Engineer: Let's start with the two sequences. The target is an ANTAR domain-containing protein from Streptomyces sp. SID14478, possibly one domain of it: MAALHAKAEELEKENLQLKSALVSHAVIDQALGVIIAAGHLSPAEAWDALREISMHTNIKVRLVAQSLVDWGSSGWLCAEIYTELERQLCGRRAFATGEAEGPP
The binder is a nanobody, and this starting design is the first template: DVQLQESGGGLVQAGGSLRLSCAASGSISDDYIYGWWRQAPGKEREFVARIYGESSTYLADSVKGRFTISIDSAENTLALQMNRLKPEDTAVYYCFAYDSTEYWGQGTQVTVSS

The predicted pose of the binder on its target:
Amino acid sequence: MAALHAKAEELEKENLQLKSALVSHAVIDQALGVIIAAGHLSPAEAWDALREISMHTNIKVRLVAQSLVDWGSSGWLCAEIYTELERQLCGRRAFATGEAEGPP
Amino acid sequence: DVQLQESGGGLVQAGGSLRLSCAASGSISDDYIYGWWRQAPGKEREFVARIYGESSTYLADSVKGRFTISIDSAENTLALQMNRLKPEDTAVYYCFAYDSTEYWGQGTQVTVSS
């Protein structure tokens, strides 16, 4: 009984860790989807935007991605990331349309 | 800081396969996006593939269906499996890691003969 319960706990802990890793590893793809929708960008352009946001803010790309995913659900995004996101989207949209425009 | 070292390059006939490996100093980590770029003579560096964790992968259209990127956590290595190689795949292949700074390996030569 005790040995079986210990093994079951070990397997459950391992299962939870694997599920958590799987969810956390999707965060980059989820963030790219947010950028694609917000900017009407290609996947390659969205990757470039994500990378540029991370580089210019000096915030690790995983954390930028999580912030963008959270913004999609909560509506809140810190000013540093929001400002750089707007630059990336406006620069790309303005170039594509021939206009320079920020959000209201 | 991350130090990266590529291996597995060489000469192969068109239609053949090669497997590139990249050793990272320290452990493979969820703090980094890993990947491969390549540079053919006289051309700009070209994106090939990236991976985050073990399951979030993205490949360039030119290699999709032929190349597979993976992480072997037990071996602490990044791998690029290259199948159905074409002469156009001839290049120096660079391993990279990215968190908010780019880290690059020294490159390994892949040559595909017709």
Which part of the target does it face?

Analyst: A mostly helical surface. Target residues H25, V27, I28, D29, L32, P43, W47, R51, S54, M55, V61 and R62 lie in helices, and N58, I59 and K60 form a loop. It mixes greasy patches with positive charge from R51, K60 and R62. All three CDRs of the binder reach it. Residues are numbered sequentially along each chain. Structures and outcomes alike come from a structure prediction model, not from measurement, so real binding may differ.

Engineer: The first trial pairs two CDR2 edits, Y52Q and G53A. Is binding to the target worse or better with them?

Analyst: Worse, according to the prediction. In the template, binder Y52 lies against target H25 and I28, while G53 only grazes H25. Neither new side chain is placed with confidence. Glutamine lacks tyrosine's aromatic ring, which may be the main loss, but the edits came together and can't be separated here. The template stays as it was.

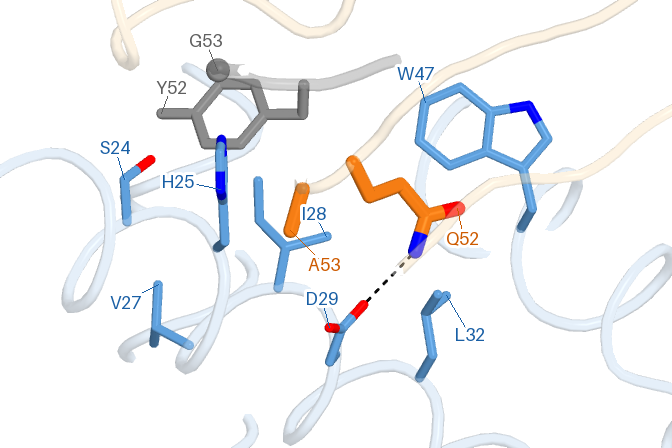
Close-up of the binder edits Y52Q and G53A, with old side chains in gray, new ones in orange and target residues, including H25, I28 and W47, in blue. In every panel, a dashed line is a polar contact in that particular model; the text follows the consensus of the predictions, so the two can differ.

Engineer: Next is E54I, also in CDR2. Does it reduce the binder's affinity for the target?

Analyst: No, the predicted affinity stays about the same. E54 has only slight contact with target H25. With isoleucine there, the residue's backbone hydrogen-bonds to H25, but elsewhere binder Y58 loses its contact with target P43. The gain and the loss may roughly cancel. The edit isn't carried forward.

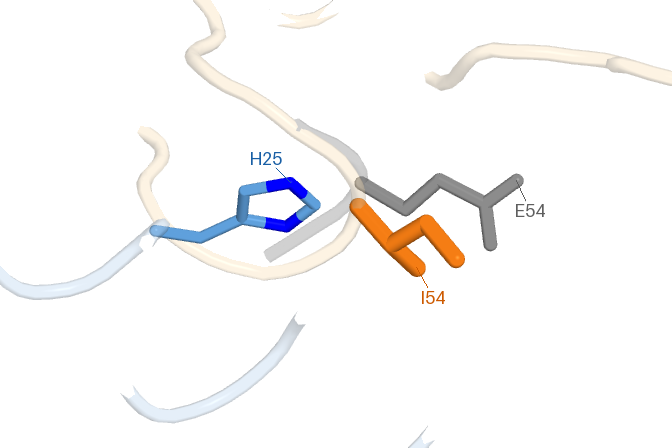
Close-up of the binder edit E54I beside target residue H25.

Engineer: Weaker or stronger: the binder with S56D, at the far end of CDR2?

Analyst: Weaker, in the model's estimate. S56 hydrogen-bonds to target D29. Aspartate in its place has no confidently predicted position, and that bond is gone. The likely reason is charge: two acidic side chains facing each other tend to repel. The template keeps S56.

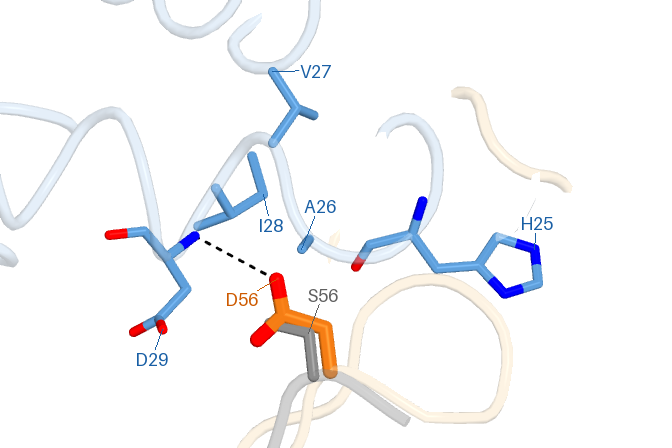
Close-up of the binder edit S56D near target residues H25, V27, I28 and D29.

Engineer: I'm planning to introduce S100Y, in CDR3. What happens to binding?

Analyst: Binding is predicted to increase. S100 touches only target N58, with a hydrogen bond. Y100 gives up that bond but spreads over S54, N58, I59 and K60. Around it, binder D31 gains a salt bridge with K60 as D99 loses its own, and D30 and Y58 lose their packing against H25 and P43. The larger aromatic surface over the loop probably outweighs those losses. S100Y joins the template.

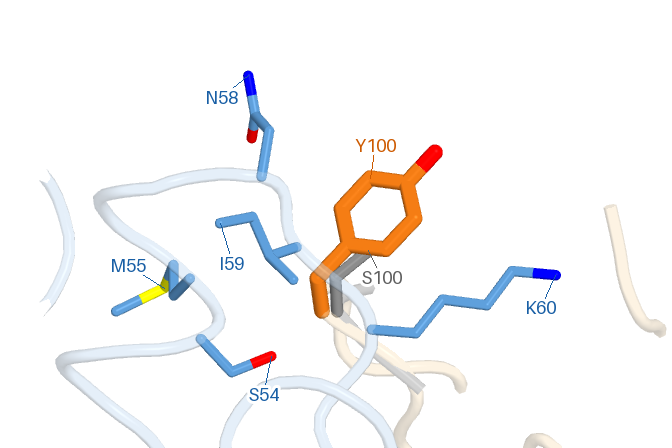
Close-up of the binder edit S100Y against target residues S54, M55, N58, I59 and K60.

Engineer: Two positions back in CDR3, does the Y98G variant hold on to the target more tightly?

Analyst: Seemingly not; its predicted grip loosens, and by a large margin. The side chain of Y98 hydrogen-bonds to the backbone of target R51 and M55 and nestles against R51, S54 and V61. Glycine has no side chain to do any of this, which is probably why the loss is so large. Y98 stays in the template.

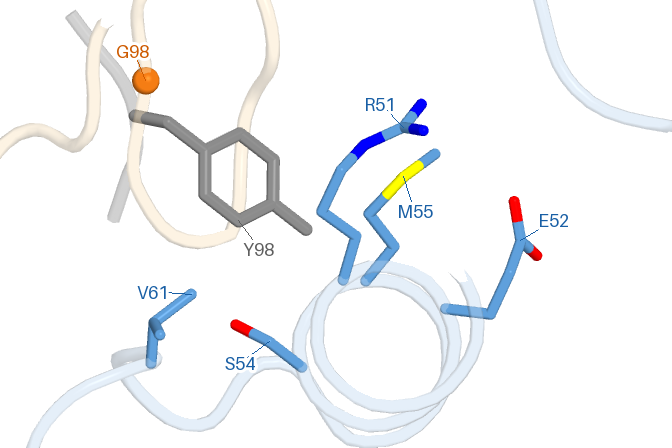
Close-up of the binder edit Y98G near target residues R51, S54, M55 and V61.

Engineer: Back to position 54 in CDR2. I would be grateful to learn whether the E54V variant is expected to keep, gain or lose binding to the target.

Analyst: Likely to keep it, at about the same level. Glutamate and valine both make only marginal contact with target H25. Swapping a charged side chain for a greasy one changes little, so this spot probably sits at the edge of the interface. The template is unchanged.

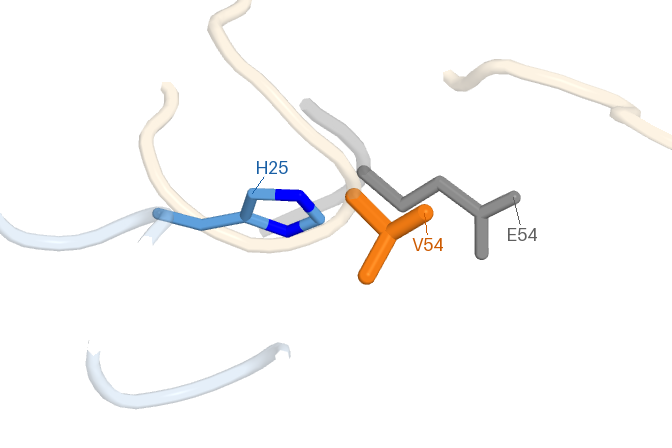
Close-up of the binder edit E54V beside target residue H25.

Engineer: Now CDR1. Is binding to the target worse or better with D31T?

Analyst: Worse, the model predicts. In the template, D31 forms salt bridges with both K60 and R62 of the target. Threonine carries no charge and only brushes K60. Neighboring acids partly step in, D30 pairing with R62 and D99 with K60, but apparently that doesn't make up for the loss. D31 is retained.

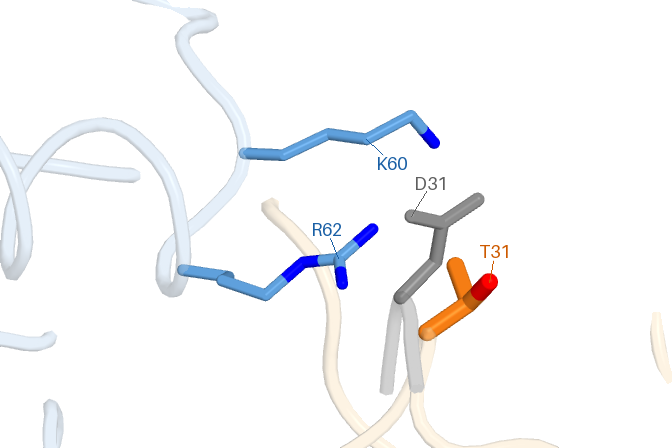
Close-up of the binder edit D31T near target residues K60 and R62.

Engineer: The next trial again joins two edits, G53H in CDR2 and T101R in CDR3. Do they reduce the binder's affinity for the target?

Analyst: No, together they are predicted to raise it. G53 hardly meets target H25, whereas H53 both hydrogen-bonds to it and packs against it. Binder Y52 also picks up contact with V27. Position 101 has no steady target contact before or after. The contacts therefore point to H53 as the likelier source of the gain, though no variant isolates it. Both edits enter the template.

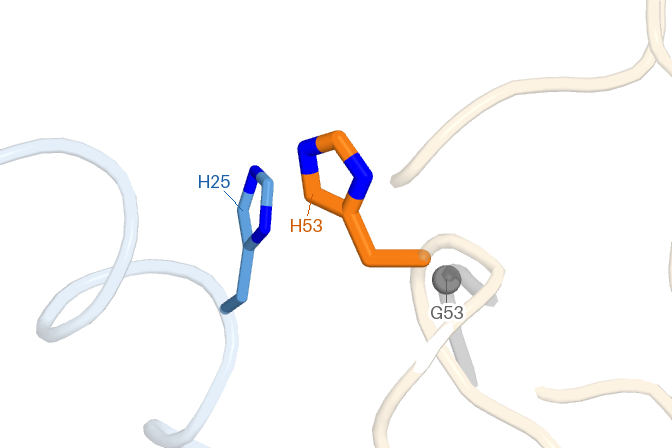
Close-up of the binder edit G53H beside target residue H25.

Engineer: Weaker or stronger: the binder with Y52R?

Analyst: Weaker, by a wide margin in the prediction. Y52 now rests on target V27, I28 and R62. Arginine has no confident placement and keeps none of these contacts. It loses the aromatic ring and brings a positive charge close to the target's own R62, a plausible double penalty. The template keeps Y52.

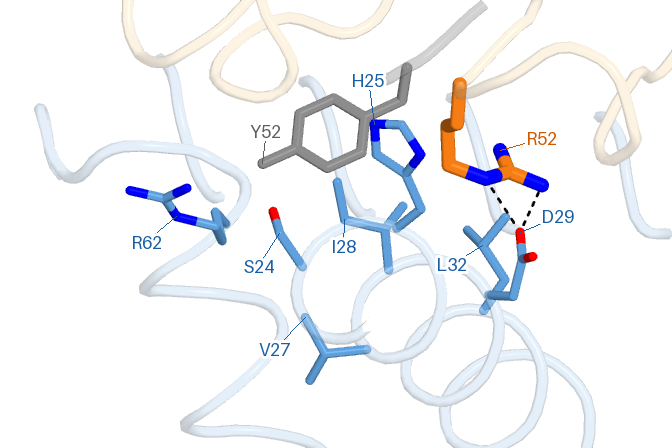
Close-up of the binder edit Y52R near target residues H25, V27, I28, D29 and R62.

Engineer: I'm planning to introduce R50K, at the start of CDR2. What happens to binding?

Analyst: Binding is predicted to decrease sharply. R50 lies against target W47, and lysine, without a confident position, loses that contact. Since both side chains are positively charged, charge alone evidently isn't enough. Arginine's broad, flat end group may suit the tryptophan better. R50 remains.

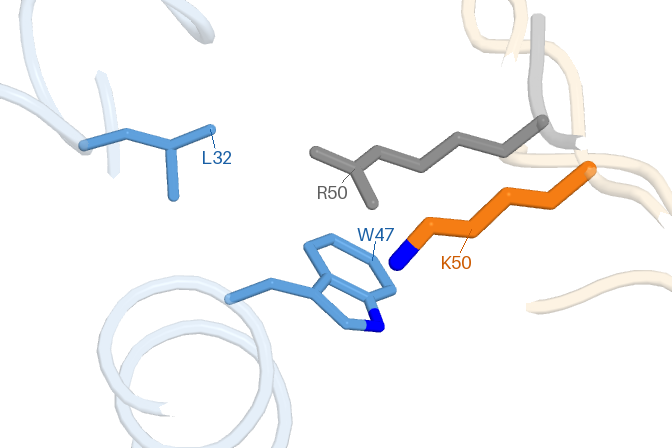
Close-up of the binder edit R50K near target residues L32 and W47.

Engineer: Does the R50H variant hold on to the target more tightly, then?

Analyst: Seemingly not; its grip is predicted to loosen, though less drastically than with lysine. H50 still packs against target W47, just as R50 does, so the listed contacts don't explain the drop. The template still has R50.

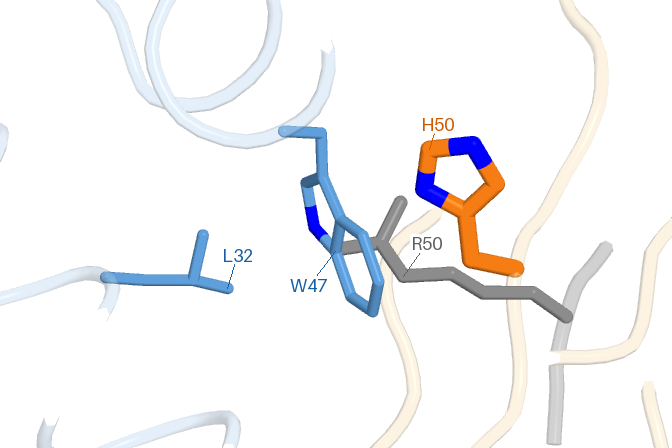
Close-up of the binder edit R50H near target residues L32 and W47.

Engineer: Here is another pair: Y58W in CDR2 and Y100W in CDR3. I would be grateful to learn whether this variant is expected to keep, gain or lose binding to the target.

Analyst: Likely to keep it, at about the same level. Y58 only skims target P43, while W58 settles against I28, D29 and L32 and hydrogen-bonds to D29. Meanwhile W100 holds on to N58 and K60 but lets go of S54 and I59. The gain at one position may offset the loss at the other, but the pair leaves that open. Neither edit is carried forward.

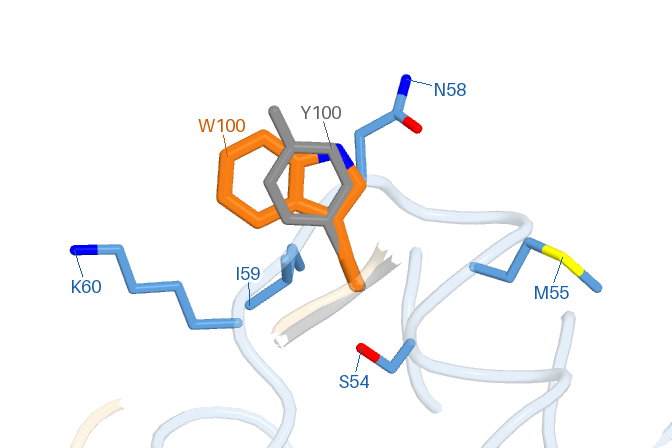
Close-up of the binder edit Y100W against target residues S54, M55, N58, I59 and K60.

Engineer: Is binding to the target worse or better with Y52L?

Analyst: Worse, by prediction. Leucine is greasy and still touches target I28, but it loses V27 and R62. Binder H53 gains a hydrogen bond to D29, while D31 loses its salt bridges with K60 and R62. Leucine's smaller, non-aromatic side chain probably covers this patch less well. Y52 stays.

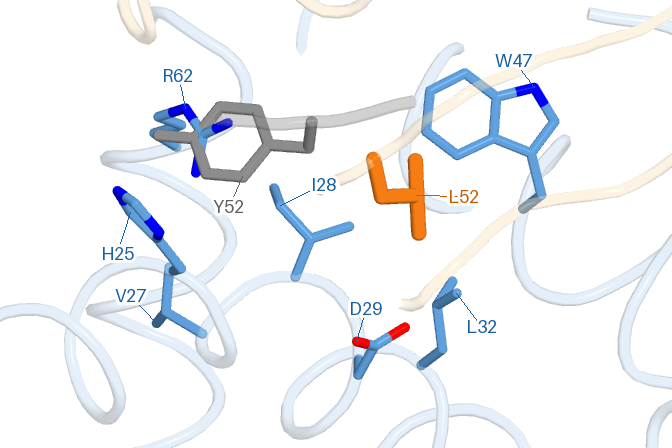
Close-up of the binder edit Y52L near target residues H25, V27, I28, W47 and R62.

Engineer: Y98F removes just a hydroxyl group. Does it reduce the binder's affinity for the target?

Analyst: No, it is predicted to raise it. Y98's hydrogen bonds to the backbone of target R51 and M55 disappear. The ring still packs against R51, S54 and V61, and now against M55 too. A purely greasy ring may suit this partly greasy pocket better than one with a polar group. Y98F joins the template.

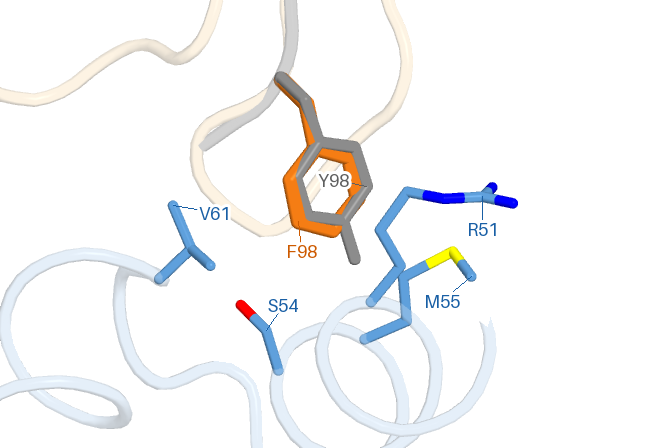
Close-up of the binder edit Y98F near target residues R51, S54, M55 and V61.

Engineer: Weaker or stronger: the binder with F98Q, at that same position?

Analyst: Much weaker, on the model's reckoning. F98 touches four target residues, R51, S54, M55 and V61; Q98 keeps only V61. Binder Y100 also loses its contact with S54. A polar, non-aromatic side chain is probably a poor filler for this pocket. F98 is kept.

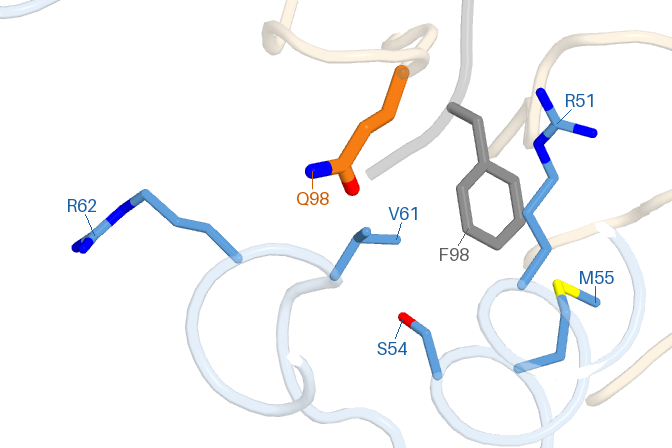
Close-up of the binder edit F98Q near target residues R51, S54, M55, V61 and R62.

Engineer: I'm planning to introduce D99F and Y100A, neighbors in CDR3. What happens to binding?

Analyst: Binding is predicted to decrease sharply. D99's backbone bonds to target S54 and V61; F99 keeps only the V61 bond, though its ring gains contact with K60. Y100 covers S54, N58, I59 and K60, which A100 scarcely reaches. D31 also loses its salt bridge with K60. Alanine's small size is a likely contributor, but the two edits can't be told apart. Neither enters the template.

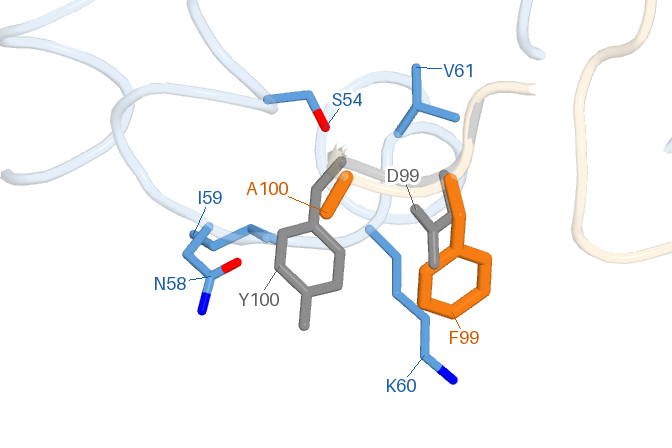
Close-up of the binder edits D99F and Y100A near target residues S54, N58, I59, K60 and V61.

Engineer: That was the last trial. Which design comes out best?

Analyst: The template as it stood after Y98F. It carries G53H, Y98F, S100Y and T101R, and is predicted to bind far better than the starting design: DVQLQESGGGLVQAGGSLRLSCAASGSISDDYIYGWWRQAPGKEREFVARIYHESSTYLADSVKGRFTISIDSAENTLALQMNRLKPEDTAVYYCFAFDYREYWGQGTQVTVSS

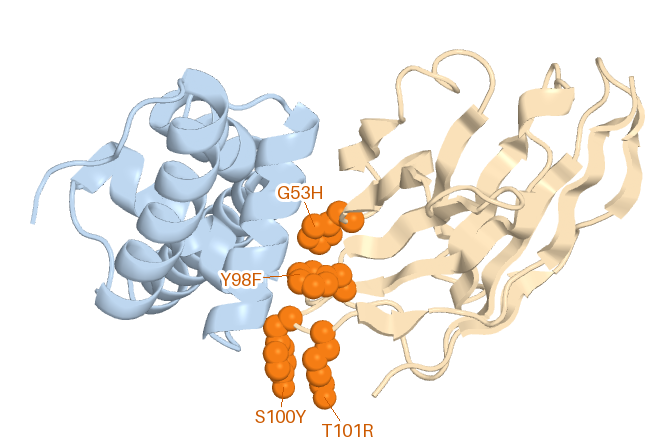
The whole final complex, with the target in pale blue, the binder in pale orange and the side chains that differ from the start as orange spheres.

Engineer: So what does this target want from a binder?

Analyst: The predictions favor an aromatic core in CDR3. Position 98 wants a ring against R51, S54, M55 and V61, with phenylalanine ahead of tyrosine; glycine and glutamine there cost a great deal. Position 100 wants a large aromatic over the S54 to K60 stretch. Tyrosine beats serine, while tryptophan and alanine were tried only alongside other edits.

In CDR2, tyrosine is favored at 52. Leucine and arginine both fall short, as does glutamine, though that came with G53A. Arginine is favored at 50, next to W47, over histidine and especially lysine. Serine suits 56, where an acid would face D29. Histidine at 53 looks helpful beside H25, but it arrived with T101R. Position 54 tolerates greasy replacements without gaining from them.

In CDR1, keep the acid at 31 to pair with K60 and R62. I33 against I28, W47 and V61, and E102 paired with R51, also belong to the final predicted interface, but no trial tests them.

In short, offer aromatic rings to the greasy patches and an acid to K60 and R62. Avoid small or polar side chains at 98, added positive charge at 52 and added negative charge near D29.